Student: The target is a rubrerythrin diiron-binding domain-containing protein from unclassified Candidatus Omnitrophota, possibly just one domain of it.

Its sequence is: MISKERLLAGLNESIYIEEGMITLYANFAKALLKETRDIEEKTKDKIIKLLSGLYRDSTRHKESIESLIKDITKSAINEY

The starting nanobody, numbered sequentially rather than by an antibody scheme, is: QVQLVETGGGLVQTGGSLRLSCKASGRTSDVGNLGWFRQAPGKERDFVAKILVIFSLTTYADSVKGRFTISRDNASNMVYLLMNNLKPEDTAVYYCAAGKDDSIFLLGDEYMDYWGQGTQVTVSS

Modelled complex:
């Protein structure tokens, strides 16, 4: 059993991690596009598609956690 | 189903500027990229610019690099093409297009899933 406060703190930490991953994917995609190295555009495109998928996954995870935080915040239950 | 409506075309003198706008509506969550294409009389429809929705990455046809800028307003589902230093060879019908893929380097019109009806840009000497 954990307190509502401690549960919410853990869920907020998880959001922080997801936001960090989202930033990482975006920065890598931008750096890859700006690279002057001799990397084939087809290869760059494959990597950008992968990063796009990872970004969407992290965004979906974040949205799910936000929804759960909202439900827990509105609940009268204080022990979980 | 995504609908695209272009505005902002017109007549402009060489060296002038225009900004085209494209309003996207419908199932816009399906859209991975948006772009602009153009078709001059008697020519094939050519790629102009593309923006990837995720990350806001952009790419341009070599003929417009440094003169044209594509941008997107997430809140309004608007895509813009700012055209500076216009030349007579920029005269064409400009089409807004949208694709489902998250590709920035697949530039042909065959990779686009939705098309606007086009807006005429005429650059006079």
């Amino acid at each position: 059993m954990i307190s509502k406060e401690r549960l919410l703190a853990g869920l907020n930490e998880s959001i922080y991690i997801e936001e960090g991953m989202i930033t990482l994917y975006a920065n890598f995609a931008k750096a890859l596009l700006k690279e002057t190295r001799d990397i084939e555009e087809k290869t760059k495109d494959k990597i950008i598609k992968l990063l796009s998928g990872l970004y969407r996954d992290s965004t979906r995870h974040k949205e799910s956690i936000e929804s759960l935080i909202k439900d827990i915040t509105k609940s009268a239950i204080n022990e979980y | 189903q995504v609908q695209l409506v272009e505005t902002g075309g017109g007549l402009v003198q060489t060296g002038g500027s225009l900004r085209l706008s494209c309003k996207a509506s419908g199932r816009t969550s399906d859209v991975g990229n948006l772009g602009w294409f153009r078709q001059a009389p008697g020519k094939e429809r050519d790629f102009v610019a593309k923006i990837l929705v995720i990350f806001s990455l952009t790419t341009y046809a070599d003929s417009v690099k440094g003169r044209f800028t594509i941008s997107r307003d997430n809140a309004s589902n608007m895509v813009y093409l700012l055209m500076n230093n216009l030349k007579p060879e920029d005269t064409a019908v400009y089409y807004c297009a949208a694709g489902k893929d998250d590709s920035i380097f697949l530039l042909g019109d065959e990779y686009m899933d939705y098309w606007g009806q086009g807006t005429q840009v005429t650059v006079s000497s």

Where does it sit?

Tutor: On a helical surface between target residues Tyr25 and Arg56. The binder's CDR2 lays Ile54, Phe55 and Leu57 against a partly nonpolar patch, while CDR3 meets charged target residues including Glu41, Asp45, Lys49 and Arg56. Every structure and effect here is computed by a prediction model, with nothing measured in a lab.

Student: What does the binder change Asp102Gln do in CDR3?

Tutor: It is expected to leave affinity about the same. Asp102 rests against the target's Ser52 and forms a salt bridge with its Arg56. Neutral glutamine keeps only the Ser52 contact, so the charge pair seems dispensable in this setting. The parent sequence stays.

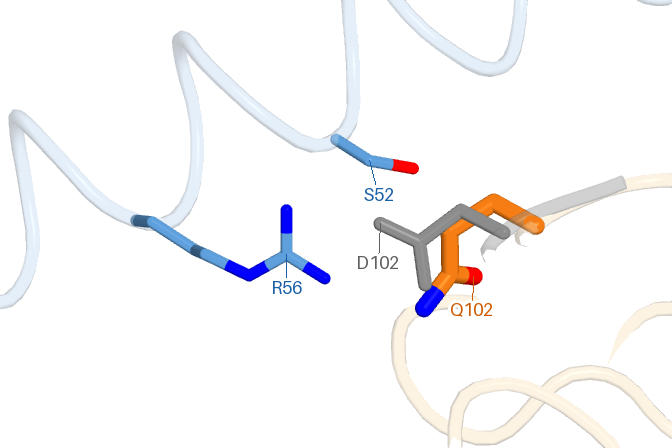
Asp102Gln beside target Ser52 and Arg56, with the old side chain gray, the new one orange and target residues blue. Dashes in these pictures mark polar contacts in a single prediction; the text follows the consensus of the predictions, so the two can differ.

Student: And Asp102Tyr?

Tutor: Again, no real shift in affinity is expected. Tyrosine lies against the target's Ser52 and Arg56, so ring packing may stand in for the salt bridge. The change is not kept.

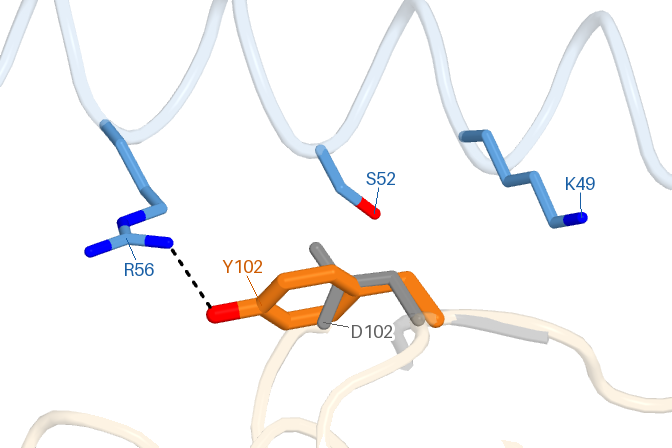
Asp102Tyr with target Lys49, Ser52 and Arg56.

Student: What about Phe105Gln, further along CDR3?

Tutor: Predicted affinity holds about level. Phe105 touches the target's Leu33, Glu41, Lys44 and Asp45, with a backbone hydrogen bond to Asp45. Glutamine retains only the packing on Glu41 and Asp45, but the binder's Ile104 now settles against target Asp45 and Ile48, which may compensate. Phe105 remains.

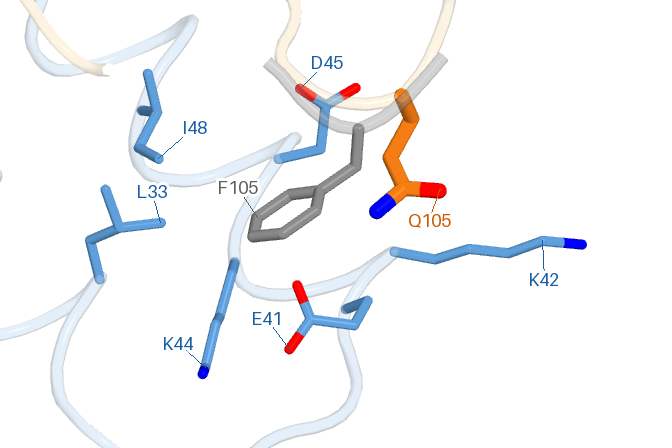
Phe105Gln with target Leu33, Glu41, Lys44, Asp45 and Ile48.

Student: How does Ile104Thr fare?

Tutor: This change is expected to enhance affinity, and it enters the parent sequence. Ile104 makes a backbone hydrogen bond to the target's Asp45, whereas threonine only grazes that residue, so its own contacts don't explain the gain. The loop may be settling differently: binder Asp102 gains a hydrogen bond to target Ser52, Ser103 meets Lys49, and Leu106 reaches Leu33, though a few other contacts lapse.

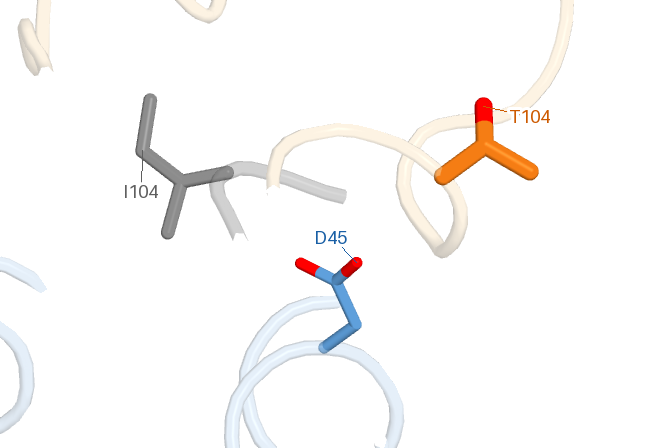
Ile104Thr near target Asp45, with the old binder laid onto the new pose.

Student: Suppose Phe105Lys and Leu106Ala come together.

Tutor: The pair is expected to reduce affinity and is dropped. In the parent sequence, both positions touch the target's Leu33 and make backbone hydrogen bonds to Asp45, and Leu106 also covers Glu41 and Lys44. Lysine lies against target Glu41 and Asp45 without forming a salt bridge, while alanine makes no lasting contact. Lost nonpolar coverage is a plausible cause, but neither change can be singled out.

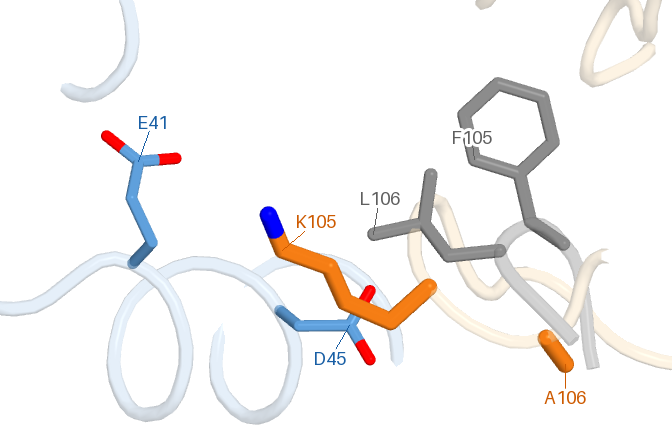
Phe105Lys and Leu106Ala near target Glu41 and Asp45, with the old binder laid onto the new pose.

Student: What happens with Thr104Phe?

Tutor: Phenylalanine is expected to enhance affinity, so this variant becomes the parent sequence. The backbone hydrogen bond from position 104 to the target's Asp45 returns, and binder Leu52 comes against target Ile48. The binder's Asp101 gives up target Lys49 for Ser52 and Arg56, while Asp102 loses Ser52. Since a backbone bond needs no particular side chain, the ring may help by influencing how the loop sits.

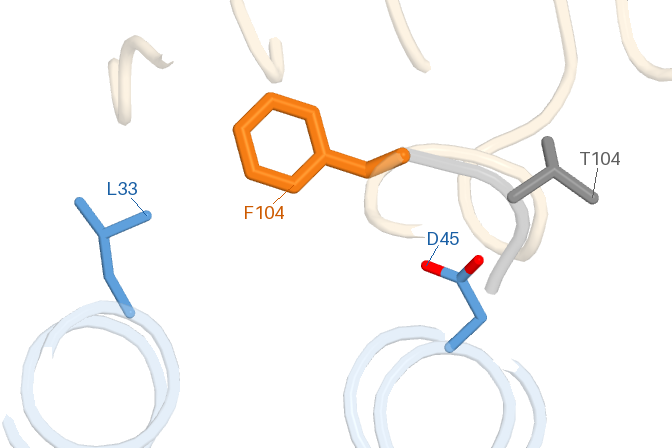
Thr104Phe near target Leu33 and Asp45, with the old binder laid onto the new pose.

Student: And Ser56Asp in CDR2, combined with Ser103Ile in CDR3?

Tutor: Together they are expected to enhance affinity, and both are carried forward. Binder position 56 has no steady target contact as either residue. At 103, serine merely brushes the target's Asp45, while the bulkier isoleucine packs against it. Binder Asp102 also takes over from Asp101, hydrogen bonding to target Ser52 and pairing with Arg56. A snugger CDR3 could explain the gain, though the credit belongs to the pair.

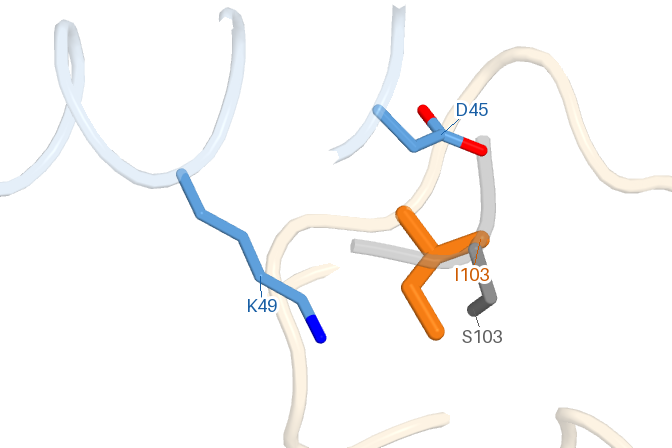
Ser103Ile with target Asp45 and Lys49.

Student: What comes of Phe55Thr with Leu106His?

Tutor: They are expected to reduce affinity sharply, and the model cannot place this variant with confidence. In the parent sequence, which stays, Phe55 sits among the target's Ala26, Ala29, Leu51, Ser52 and Tyr55, and Leu106 lies along its Glu41, Lys42 and Asp45. Small, polar threonine would probably leave the first patch underfilled, but histidine may contribute too.

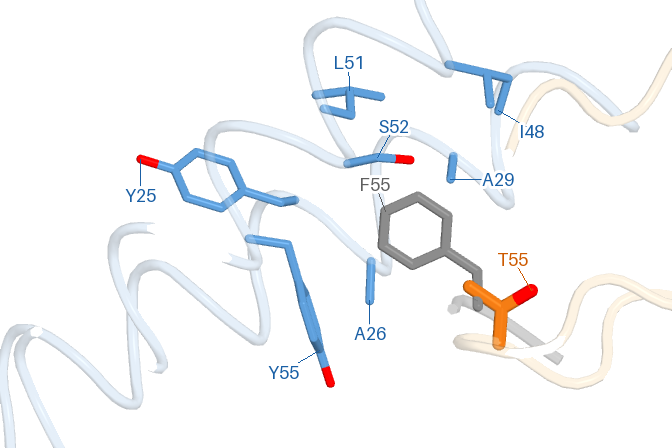
Phe55Thr laid onto the earlier design's pose, near target Ala26, Ala29, Leu51, Ser52 and Tyr55.

Student: How about Leu52Met in CDR2?

Tutor: Methionine is expected to reduce affinity, so leucine stays. Both touch the target's Ile48, but the hydrogen bond from binder Asp102 to target Ser52 disappears. Leucine's branched shape may support the neighboring loop better than a flexible, straight chain does.

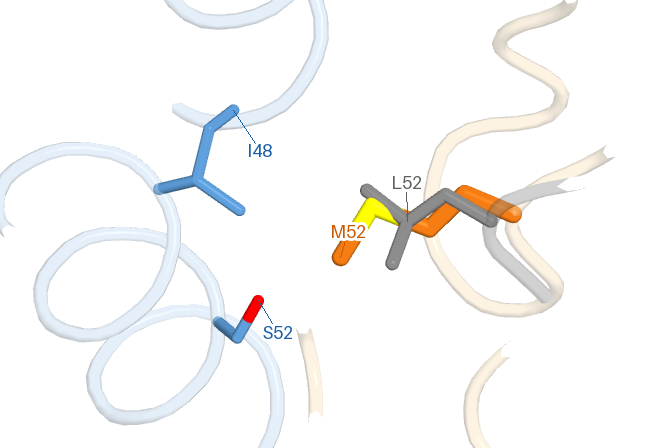
Leu52Met with target Ile48 and Ser52.

Student: And Ile54Tyr?

Tutor: A large reduction in affinity is expected, with no reliable pose, and the change is discarded. The binder's Ile54 fits against target Ser52, Tyr55 and Arg56. A long aromatic side chain may not fit where a compact, branched one does.

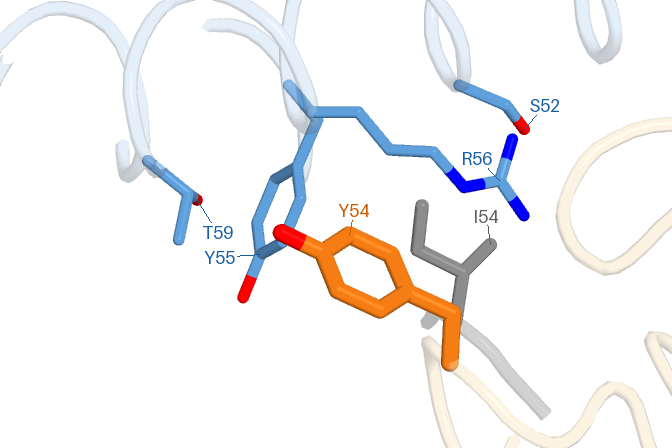
Ile54Tyr laid onto the earlier design's pose, near target Ser52, Tyr55, Arg56 and Thr59.

Student: What if Asp102Gln is paired with Phe105Leu?

Tutor: That variant is expected to reduce affinity greatly and is set aside. Gln102 still touches the target's Ser52 but loses the hydrogen bond there and the salt bridge to Arg56. Phe105 by now spans target Leu32, Leu33, Glu41, Lys44, Asp45 and Ile48, and the smaller leucine no longer packs on Leu32, Asp45 or Ile48. Binder Leu52 also loses target Ile48.

Student: Doesn't Asp102Gln alone make little difference?

Tutor: In the starting design, yes, as does Phe105Gln. Both positions have more contacts in this parent sequence, so that tolerance may not carry over, and the blame cannot be divided.

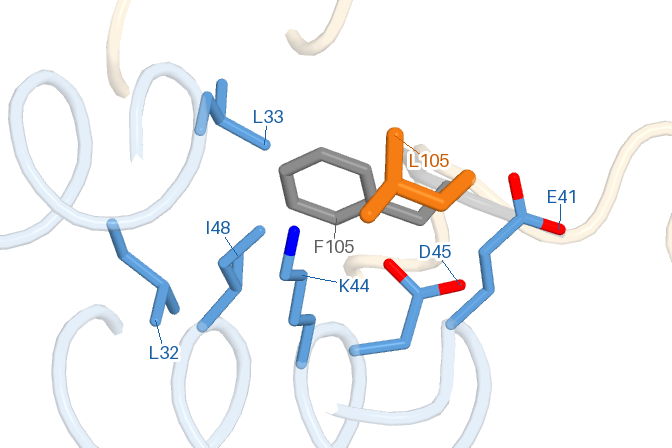
Phe105Leu with target Leu32, Leu33, Glu41, Lys44, Asp45 and Ile48.

Student: What do Thr58Phe and Asp102Phe do together?

Tutor: They are expected to reduce affinity, and neither is kept. Binder position 58 only skims the target's Leu33 either way. Phe102 lies against target Ser52 and Arg56 but cannot make aspartate's hydrogen bond or salt bridge, and binder Leu57 loses target Leu33. The missing polar bonds may matter, as may the added bulk next to Leu57.

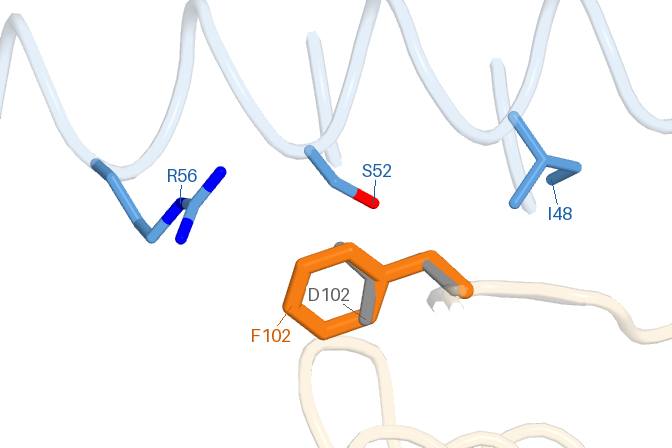
Asp102Phe with target Ile48, Ser52 and Arg56.

Student: And Leu52Ile with Ile54Thr?

Tutor: The pair is expected to reduce affinity severely and yields no trustworthy pose, so the parent sequence stands. Isoleucine moves the branch point of the side chain facing target Ile48. Threonine offers less nonpolar surface to target Ser52, Tyr55 and Arg56. Either could spoil the fit of CDR2.

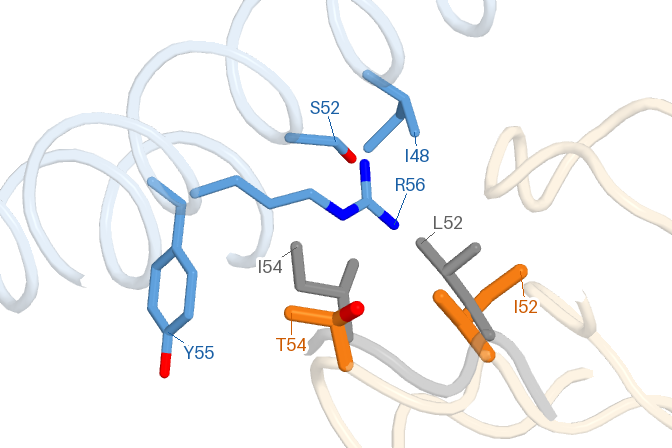
Leu52Ile and Ile54Thr laid onto the earlier design's pose, near target Ile48, Ser52, Tyr55 and Arg56.

Student: What about Phe104Asn?

Tutor: Asparagine is expected to reduce affinity, so phenylalanine remains. In this parent sequence, Phe104 touches the target's Leu33 and makes its backbone hydrogen bond to Asp45. Asparagine trades these for packing on Asp45 and a hydrogen bond to Lys49, while binder Leu52 loses target Ile48 and Ile54 loses Arg56. Polarity alone is an unlikely explanation, since threonine outranks isoleucine here. The effect on the surrounding contacts may count for more.

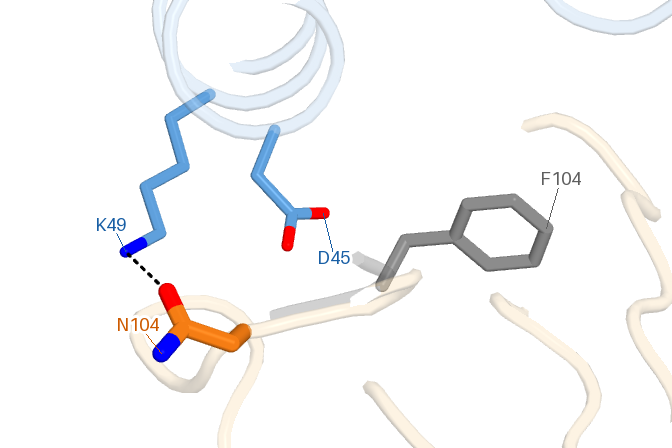
Phe104Asn near target Asp45 and Lys49, with the old binder laid onto the new pose.

Student: How does Leu52Ala do?

Tutor: Predicted affinity falls steeply, no convincing pose emerges, and the change is rejected. Alanine is probably too short to reach the target's Ile48 as leucine does. Taken with methionine, this suggests that both size and shape matter at this binder position.

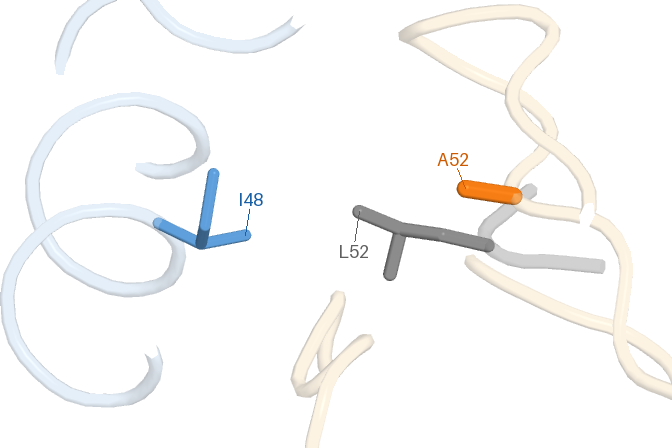
Leu52Ala with target Ile48.

Student: And Phe55Leu?

Tutor: It is expected to reduce affinity drastically, leaving the binder's placement uncertain, so Phe55 stays. Leucine is nonpolar too, but it lacks the broad, flat ring that spreads across target Ala26, Ala29, Leu51, Ser52 and Tyr55. Because this change comes alone, it suggests that hydrophobicity is not enough there.

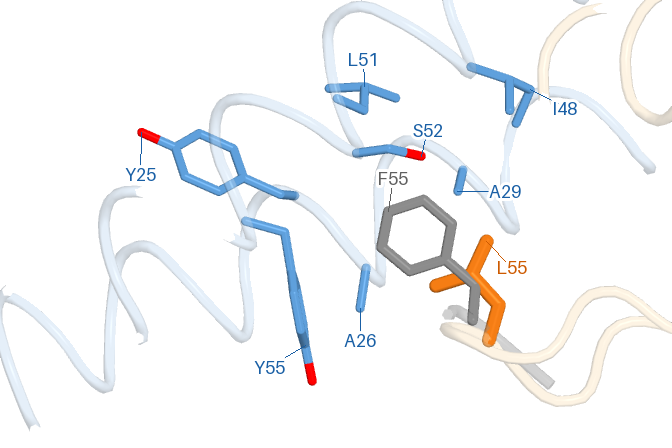
Phe55Leu laid onto the earlier design's pose, near target Ala26, Ala29, Leu51, Ser52 and Tyr55.

Student: Which design is best overall?

Tutor: The one carrying Ser56Asp, Ser103Ile and Ile104Phe. Its predicted affinity is far better than the starting design's, though the modelled interface is only moderately confident.

Its sequence is: QVQLVETGGGLVQTGGSLRLSCKASGRTSDVGNLGWFRQAPGKERDFVAKILVIFDLTTYADSVKGRFTISRDNASNMVYLLMNNLKPEDTAVYYCAAGKDDIFFLLGDEYMDYWGQGTQVTVSS

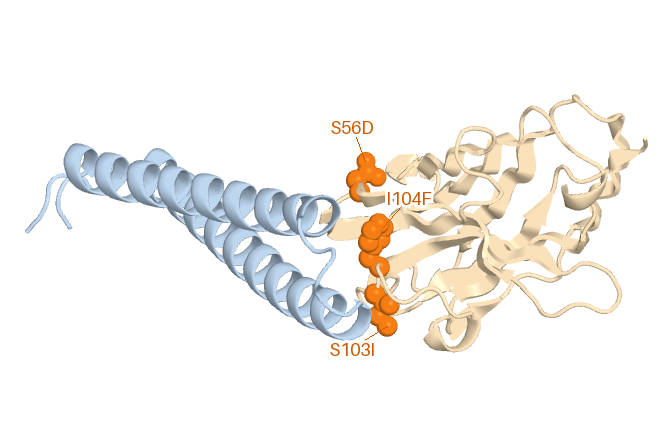
The whole final complex, with the target pale blue, the binder pale orange and side chains that differ from the start as orange spheres.

Student: So what does this target want from a binder?

Tutor: The predictions favor a closely fitted, nonpolar CDR2: leucine at 52 against target Ile48, compact isoleucine at 54 against target Ser52, Tyr55 and Arg56, and phenylalanine at 55 over the patch around target Ala26, Ala29 and Leu51. Binder Leu57 adds contact with target Ala29, Lys30 and Leu33, though it is never varied.

In CDR3, they favor large nonpolar side chains at 103 to 106, which between them cover target Leu32, Leu33, Ile48 and the neighboring charged residues, while the backbone hydrogen bonds to Asp45. Binder Asp102 supplies polar links to target Ser52 and Arg56. Support is most direct for Phe104, since the case for Asp102, Ile103, Phe105, Leu106 and Asp56 rests on paired changes.

They argue against shrinking or reshaping binder positions 52 and 55, placing tyrosine at 54 or asparagine at 104, and giving up several CDR3 contacts at once, even at positions that look tolerant in the starting design.